Side chain swaps in a nanobody against an AcrR family regulator

The target is a DNA-binding transcriptional regulator of the AcrR family.

Target sequence: MGRTPDPNRKPELLGRIMEHVATEPLSRMTFRSLASALGVSTYSFVYHFGSRQEMIDAILEEGVRQQTESLVGVDVTAFDRDQFRDWYKEAFRHSLRENNRTGLRLQFEAGALEPIDPDIGKRVTTSFTQWRDTVKSWLKKQGIETRRAGVLATWLVDSAAGLHFGYLMIGDRTGTVQAFDLFLDAFLREAFDA

Starting nanobody, numbered sequentially rather than by an antibody scheme: EVQLVESGGRLVRTGGSLRLSCAASGFTSRPSAYGWFRQAPGKEREVVAAILTLEGSTTHASFVKGRFTISRDNAKNTVYLQMNSLKPEDTAVYYCAAQEYLDFFAGLFFRYWGQGTQVTVSS

A model of the two together, with the target as the first chain:
């Protein structure tokens, strides 16, 4: 037998999956359906991913990786008000690039399915909750009372997701960016100037 | 409870090499990302490098240009920073950071932090 495992096959396979999912809903993705679509064996998916849940996790994570050119992270809780505003305006603009719409759709699909499909897992719900908690922690470090910080964090994070959803459906980047800038400035006035 | 414990910081001469380690525990599974940050006296903490644990994709800050390499051992939940060609400007407390799941909307931010390990580079 002349074939040996290609050590780079998983990234190549994941890249082909990401191209395929641009036109297919997450709910239809199984080892069998993807193996058929890509012309590979279901054993290749088990070998590289393990379970359907782990494959879905890898797909969602790859969407996030593709969303950002840099993997360099930040310590959000160390920001002052102006640093937070400037950072978030840039992060939000970056998330609306056209090549991110597939990844964005997958986030919303996964988030909607996670409460009812154990095979989808809880990655999106967990990351969403962790981001709310991070914003809450940041607001508390700024001196805001715990219960109010929780309400403000929910308002910020969930409203930004609503703007992402509008962008996903309509594709109006300019209008969505303008709305986010207006919203973020209003949020900061409410949190710090009220 | 999640814990990140750095080790390996010490005094080294200019031009020397050092390897930092960070052991992660308390995650349900594997963190999705690790990062190394540093903070010199009187300066803000800055990112040095980050790595995604699933694919091993890495990013390094431009100021370390080919001198530092982040890596990970998924079986041990450990992240490393190999530091070569050290300069006095690299003197700082180095912090390990981790994130359980990447967030599509907010990008890569780190929720969990170690206590830091001191690196001192003498002339």
């Amino acid at each position: 037998m002349g074939r040996t495992p290609d050590p780079n096959r998983k990234p190549e396979l994941l890249g082909r999956i990401m191209e395929h999912v641009a036109t297919e809903p997450l709910s239809r993705m199984t080892f069998r359906s993807l193996a058929s679509a890509l012309g590979v064996s279901t054993y290749s998916f088990v070998y590289h991913f393990g379970s359907r849940q782990e494959m879905i996790d890898a797909i969602l994570e790859e969407g996030v990786r593709q969303q950002t050119e840099s993997l360099v992270g930040v310590d959000v809780t160390a920001f002052d008000r102006d640093q937070f505003r400037d950072w978030y305006k840039e992060a939000f603009r970056h998330s609306l690039r056209e090549n991110n719409r597939t990844g964005l759709r997958l986030q919303f699909e996964a988030g909607a399915l996670e409460p009812i499909d154990p095979d989808i897992g809880k990655r999106v719900t967990t990351s969403f909750t962790q981001w709310r908690d991070t914003v809450k922690s940041w607001l508390k470090k700024q001196g805001i009372e715990t219960r109010r910080a929780g309400v403000l964090a929910t308002w910020l994070v969930d409203s930004a997701a609503g703007l992402h959803f509008g962008y996903l459906m309509i594709g109006d980047r300019t209008g969505t960016v303008q709305a986010f800038d207006l919203f973020l400035d209003a949020f900061l006035r409410e949190a710090f100037d009220a | 409870e999640v814990q990140l414990v750095e080790s390996g910081g010490r005094l080294v001469r200019t031009g020397g090499s050092l390897r930092l380690s960070c052991a992660a525990s308390g995650f349900t599974s594997r963190p999705s990302a690790y990062g190394w940050f540093r903070q010199a006296p009187g300066k803000e903490r800055e990112v040095v490098a980050a790595i995604l644990t699933l694919e091993g994709s890495t990013t390094h800050a431009s100021f370390v240009k080919g001198r530092f390499t982040i890596s990970r051992d998924n079986a041990k939940n450990t992240v490393y920073l190999q530091m070569n060609s050290l300069k006095p400007e690299d003197t700082a407390v180095y912090y390990c950071a981790a994130q359980e799941y990447l967030d599509f909307f907010a990008g890569l931010f780190f929720r969990y932090w170690g206590q830091g390990t001191q690196v001192t580079v003498s002339s």

All structures and outcomes here are computed, not measured, so real binding may differ.

The first candidate carries D103K and F104L in CDR3. One would expect it to bind far more weakly than the starting design, which remains the incumbent, meaning the best so far. Binder D103 hydrogen bonds to target S127, while binder F104 nestles among target G63, V64, Q67, G103, L104 and Q107. The swaps reverse a charge and remove a ring at adjacent positions. The variant cannot be placed reliably on the target, and either swap could be responsible.

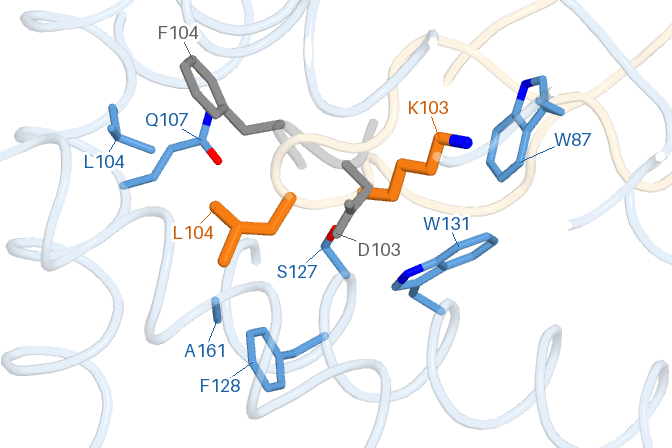
F104L and D103K with target W87, L104, Q107, S127, F128 and W131, showing old side chains in gray, new ones in orange and target residues in blue. Each close-up shows one of several predicted models, with close polar atoms joined by dashes; some don't hold up in repeat predictions, and the text doesn't count them.

The way I see it, L54D with T59V, both in CDR2, is a large predicted loss for binding. In the incumbent, L54 rests against target E61, and T59 only grazes target S70, L71 and V72. An aspartate beside target E61 could be repelled, but that is an inference, since the candidate has no dependable bound structure.

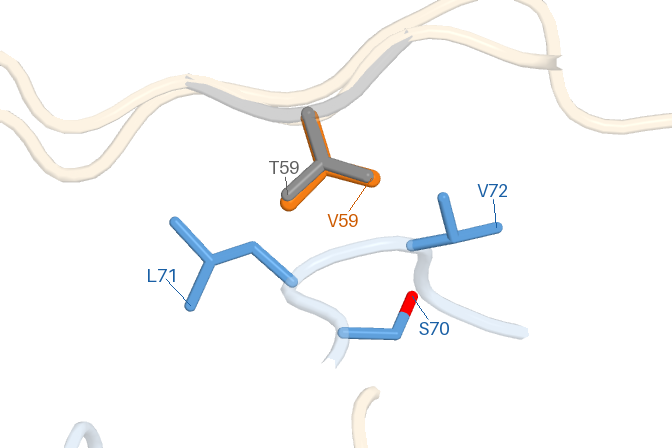
T59V laid onto the earlier design's pose, beside target S70, L71 and V72.

The effect of A50F in CDR2 and A106F in CDR3, judged against the incumbent, is a reduction in predicted binding. Binder A50 has no consistent target contact, whereas binder A106 lies against target W131. Two phenyl rings may need more room than these sites offer, though where they would settle is uncertain.

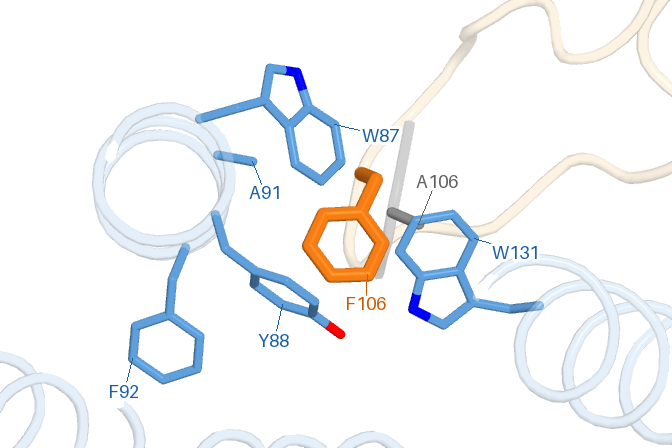
A106F with target W87, Y88, A91, F92 and W131.

Next up is L54D with the CDR3 swap L102F, and the result is modelled as a far looser binder than the incumbent. The original leucines touch target E61 and V64, respectively, and no trustworthy placement emerges for their replacements. Both candidates containing L54D fare badly, which casts suspicion on the added acid without isolating it.

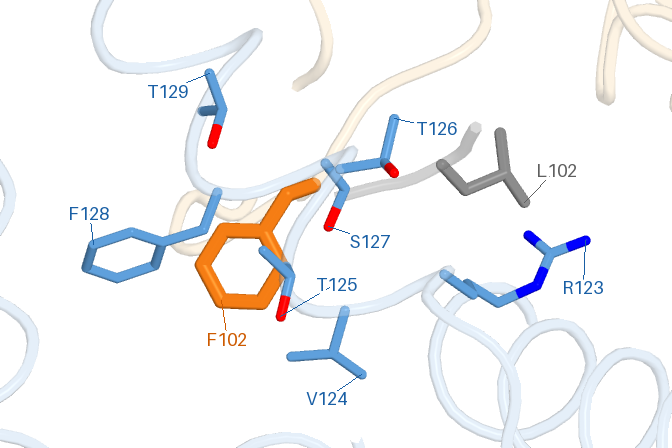
L102F laid onto the earlier design's pose, with target residues R123 through T129.

The binder bearing T59I and Y101F is predicted to engage the target less tightly than the incumbent does. Binder T59 sits at the fringe of the interface, and binder Y101, in CDR3, leans on target R123 and T126. Each swap gives up a hydroxyl for a more hydrophobic side chain. With the new binding geometry unresolved, the contacts do not explain the loss.

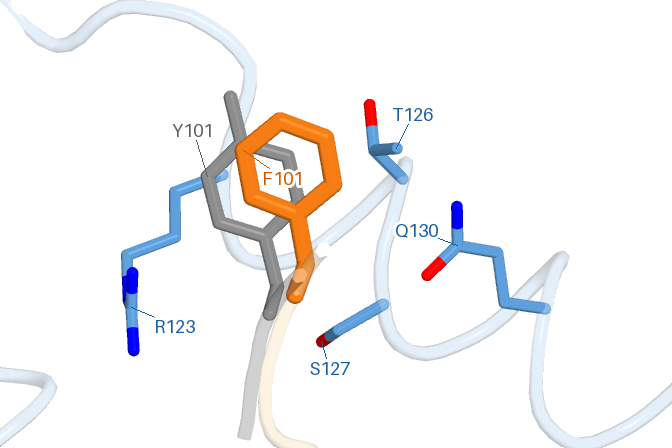
Y101F with target R123, T126, S127 and Q130.

For L102W with L108F, the computed verdict is reduced affinity. In the incumbent's CDR3, L102 meets target V64, while L108 lies against target G73 and forms a backbone-to-backbone hydrogen bond with target V74. Such pairing needs a close approach, which bulkier side chains might disturb, but the variant's position is too uncertain to check.

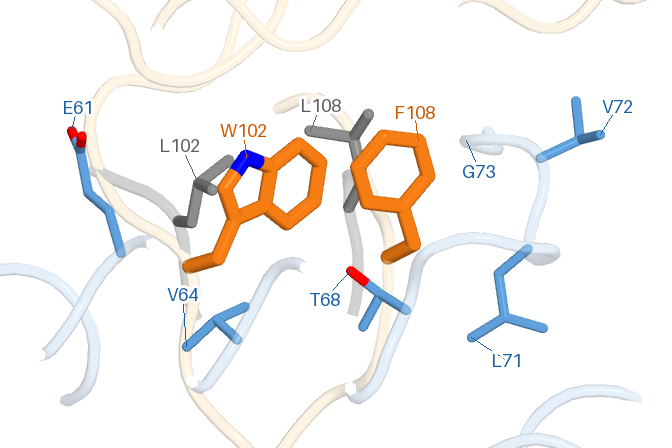
L108F and L102W with target E61, V64, T68, L71, V72 and G73.

One would expect the variant with E55F in CDR2 and G107T in CDR3 to bind far more weakly than the incumbent. Binder E55 has no stable partner on the target, and binder G107 just brushes target Q67. No reliable complex is predicted. My guess is that the loop needs glycine's small size or backbone freedom, although E55F could also be at fault.

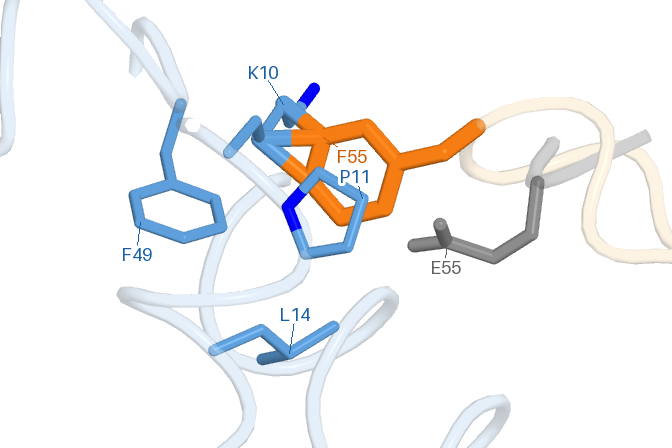
E55F with target K10, P11, L14 and F49.

As I read it, E55D with D103S is a predicted gain for binding. Where E55 had no steady contact, binder D55 packs against target R65 and forms a salt bridge with it. Binder S103 gives up the hydrogen bond to target S127 and only skims the nearby surface. Elsewhere, binder F37, V47 and L54 pick up contacts with target D75, G73 and E62, respectively. The charge pair may help, or the small neutral serine may let the loop seat better. Both swaps go into the new incumbent.

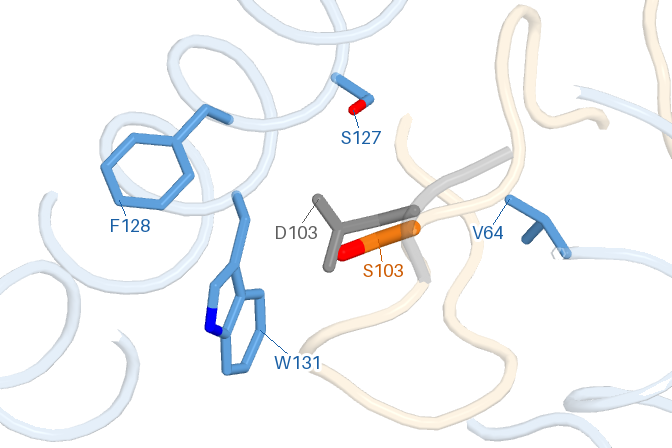
D103S with target V64, S127, F128 and W131.

The effect of F104L and F105L, judged against this incumbent, is a large reduction in modelled binding. At binder position 104, leucine loses contact with target G63, G103 and Q107, along with the backbone hydrogen bond to target Q67. At binder position 105, it keeps target Q107, F108, F128 and H164 but loses target L104. Binder D55 also ends up near the like charge of target E62. Removing both rings plausibly leaves the space between these target helices underfilled.

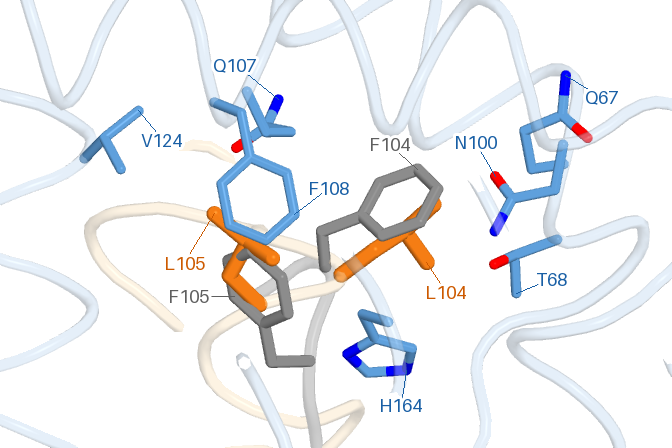
F104L and F105L with target Q67, T68, N100, Q107, F108, V124 and H164.

Now L54V with G107Q is under evaluation, and the result is a far looser predicted binder than the incumbent. The shorter binder V54 retains target E61 and R65 but no longer reaches E62. Binder Q107, like the glycine before it, hardly meets target W87 and A91. Contacts shift elsewhere too: binder R30 gains a salt bridge to target E61, while binder R111 loses its bridge to target D133. This again fits a need for glycine at 107, without proving it.

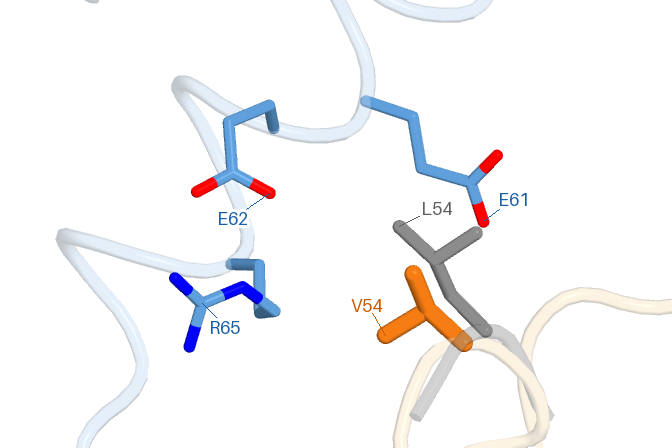
L54V with target E61, E62 and R65.

The binder bearing F104L and R111Y, both in CDR3, is expected to engage the target more tightly than the incumbent does. Binder Y111 keeps arginine's contact with target Q130 and replaces the salt bridge to target D133 with packing and a hydrogen bond. Binder Y112 gains a hydrogen bond to target Q130 as binder E100 loses one. Since the leucine sheds target G63, N100 and the backbone bond to Q67, I suspect the benefit comes from tyrosine, which offers both a broad face and a polar tip. Both swaps are carried forward.

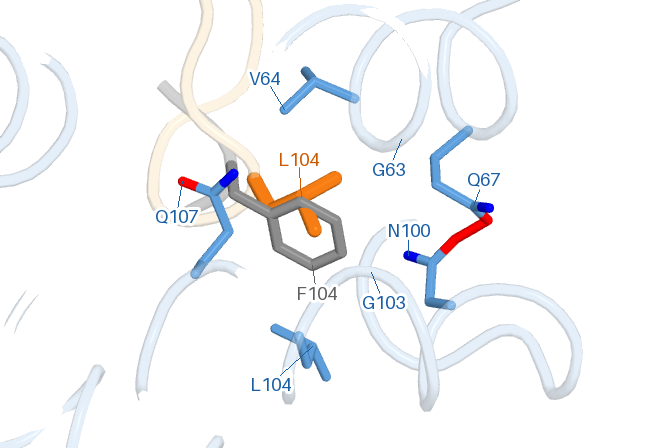
F104L with target G63, V64, Q67, N100, G103, L104 and Q107.

For Y101N with F105W, the prediction is lower affinity than the new incumbent's. Binder N101 still touches target R123 but loses T126. Binder W105 gains target V124 and a hydrogen bond to target S127, while giving up target A161 and H164. The larger ring may fit the phenylalanine site poorly, or the loss of Y101 may matter more. Either way, a new hydrogen bond does not rescue the pair.

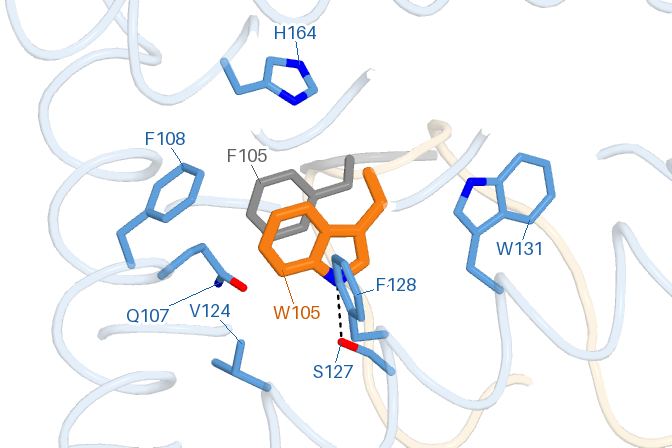
F105W with target Q107, F108, V124, S127, F128, W131 and H164.

One would expect the variant with L54F and F109R, compared with the incumbent, to bind far more weakly. Binder F109, in CDR3, lies against target Q130, W131 and T134. Arginine keeps only W131 of these and reaches target V76 and W87, putting a charge in largely hydrophobic company, which is probably costly. Meanwhile, binder F54 trades target E61 for L14, and binder D55 and F105 lose packing against target R65 and A161, respectively.

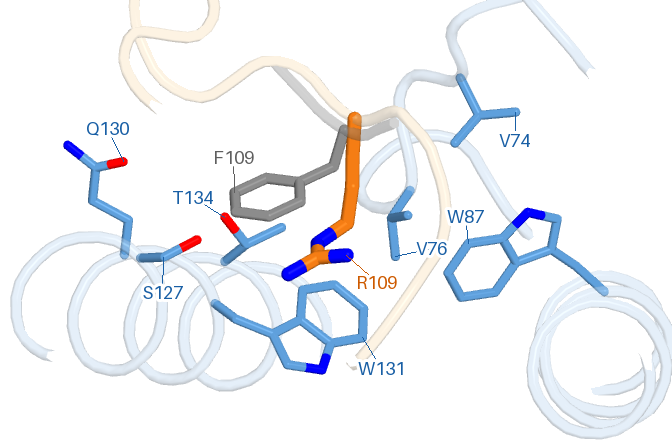
F109R with target V74, V76, W87, S127, Q130, W131 and T134.

To my eye, Y101W with Y111K is a large loss for predicted binding. Binder W101 stays on target R123 and shifts from target T126 to S127. Binder K111 makes only glancing contact with target Q130, D133 and T134, so the tyrosine's packing and hydrogen bond vanish with no salt bridge in return. Binder Q99 also loses its hydrogen bond to target Q130, though new ones form nearby. A positive charge near target D133 does not appear sufficient.

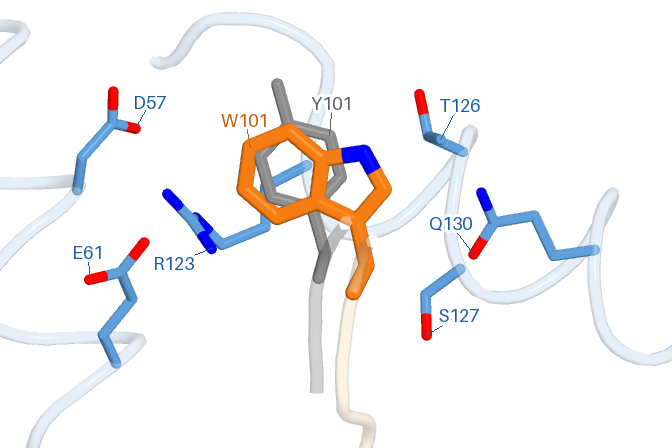
Y101W with target D57, E61, R123, T126, S127 and Q130.

The effect of D55E and L104Y, judged against the incumbent, is an improvement in predicted binding. Binder Y104 keeps all the leucine's partners, restores the backbone hydrogen bond to target Q67, and reaches target S95 and N100, hydrogen bonding to their backbones. Binder L102 and L108 also gain contact with target T68, and binder F105 with target L104. Binder E55 still touches target R65 but loses the salt bridge and sits near the like-charged target E62. Tyrosine is thus the likelier source of the gain, though it was not tested alone. Both swaps are kept.

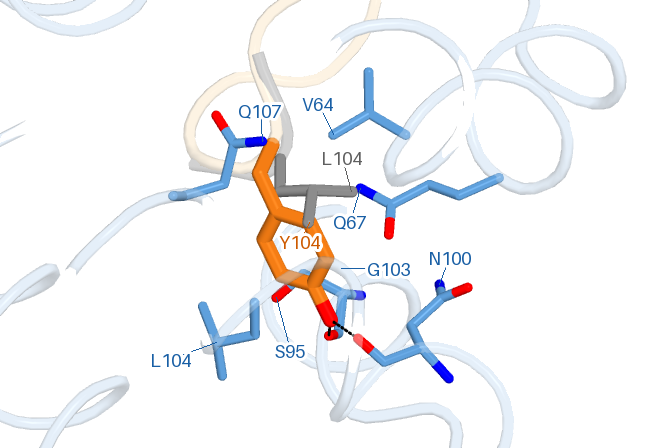
L104Y with target V64, Q67, S95, N100, G103, L104 and Q107.

That candidate is the best overall, with a confidently modelled interface and far better predicted binding than the start. Position 55 is back to glutamate, so the net changes are D103S, F104Y and R111Y.

Final sequence: EVQLVESGGRLVRTGGSLRLSCAASGFTSRPSAYGWFRQAPGKEREVVAAILTLEGSTTHASFVKGRFTISRDNAKNTVYLQMNSLKPEDTAVYYCAAQEYLSYFAGLFFYYWGQGTQVTVSS

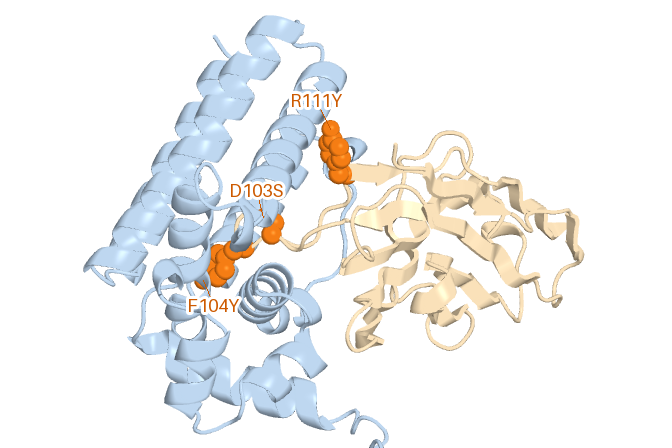
The whole final complex, with the target pale blue, the binder pale orange and the side chains that differ from the start as orange spheres.

Against this target, the predictions favor a CDR3 with well-fitted aromatic side chains. Binder position 104 does best with tyrosine, whose ring packs among target V64, Q67, L104 and Q107 and whose hydroxyl can reach the target backbone. Phenylalanine suits binder position 105, against target F108, F128 and H164, and position 109, against target W131. Tyrosine suits binder position 111, beside target Q130 and D133, and position 101, beside target R123 and T126.

Around those rings, the favored binder keeps S103, A106 and G107 small and retains leucines at 102 and 108, the latter pairing its backbone with target V74. Binder framework residues F37, R45, V47 and W113 hold the target loop from G73 to D75, while CDR2 offers an acid at 55 next to target R65.

The predictions disfavor candidates with extra bulk at binder positions 102, 106, 107 or 108, a positive charge at 103 or 109, lysine at 111, or replacements for L54, Y101 or F105. Because every swap came with a partner, these preferences are inferences. They point toward keeping the fitted rings and their small neighbors, and adding a hydroxyl where the target offers a hydrogen bond partner.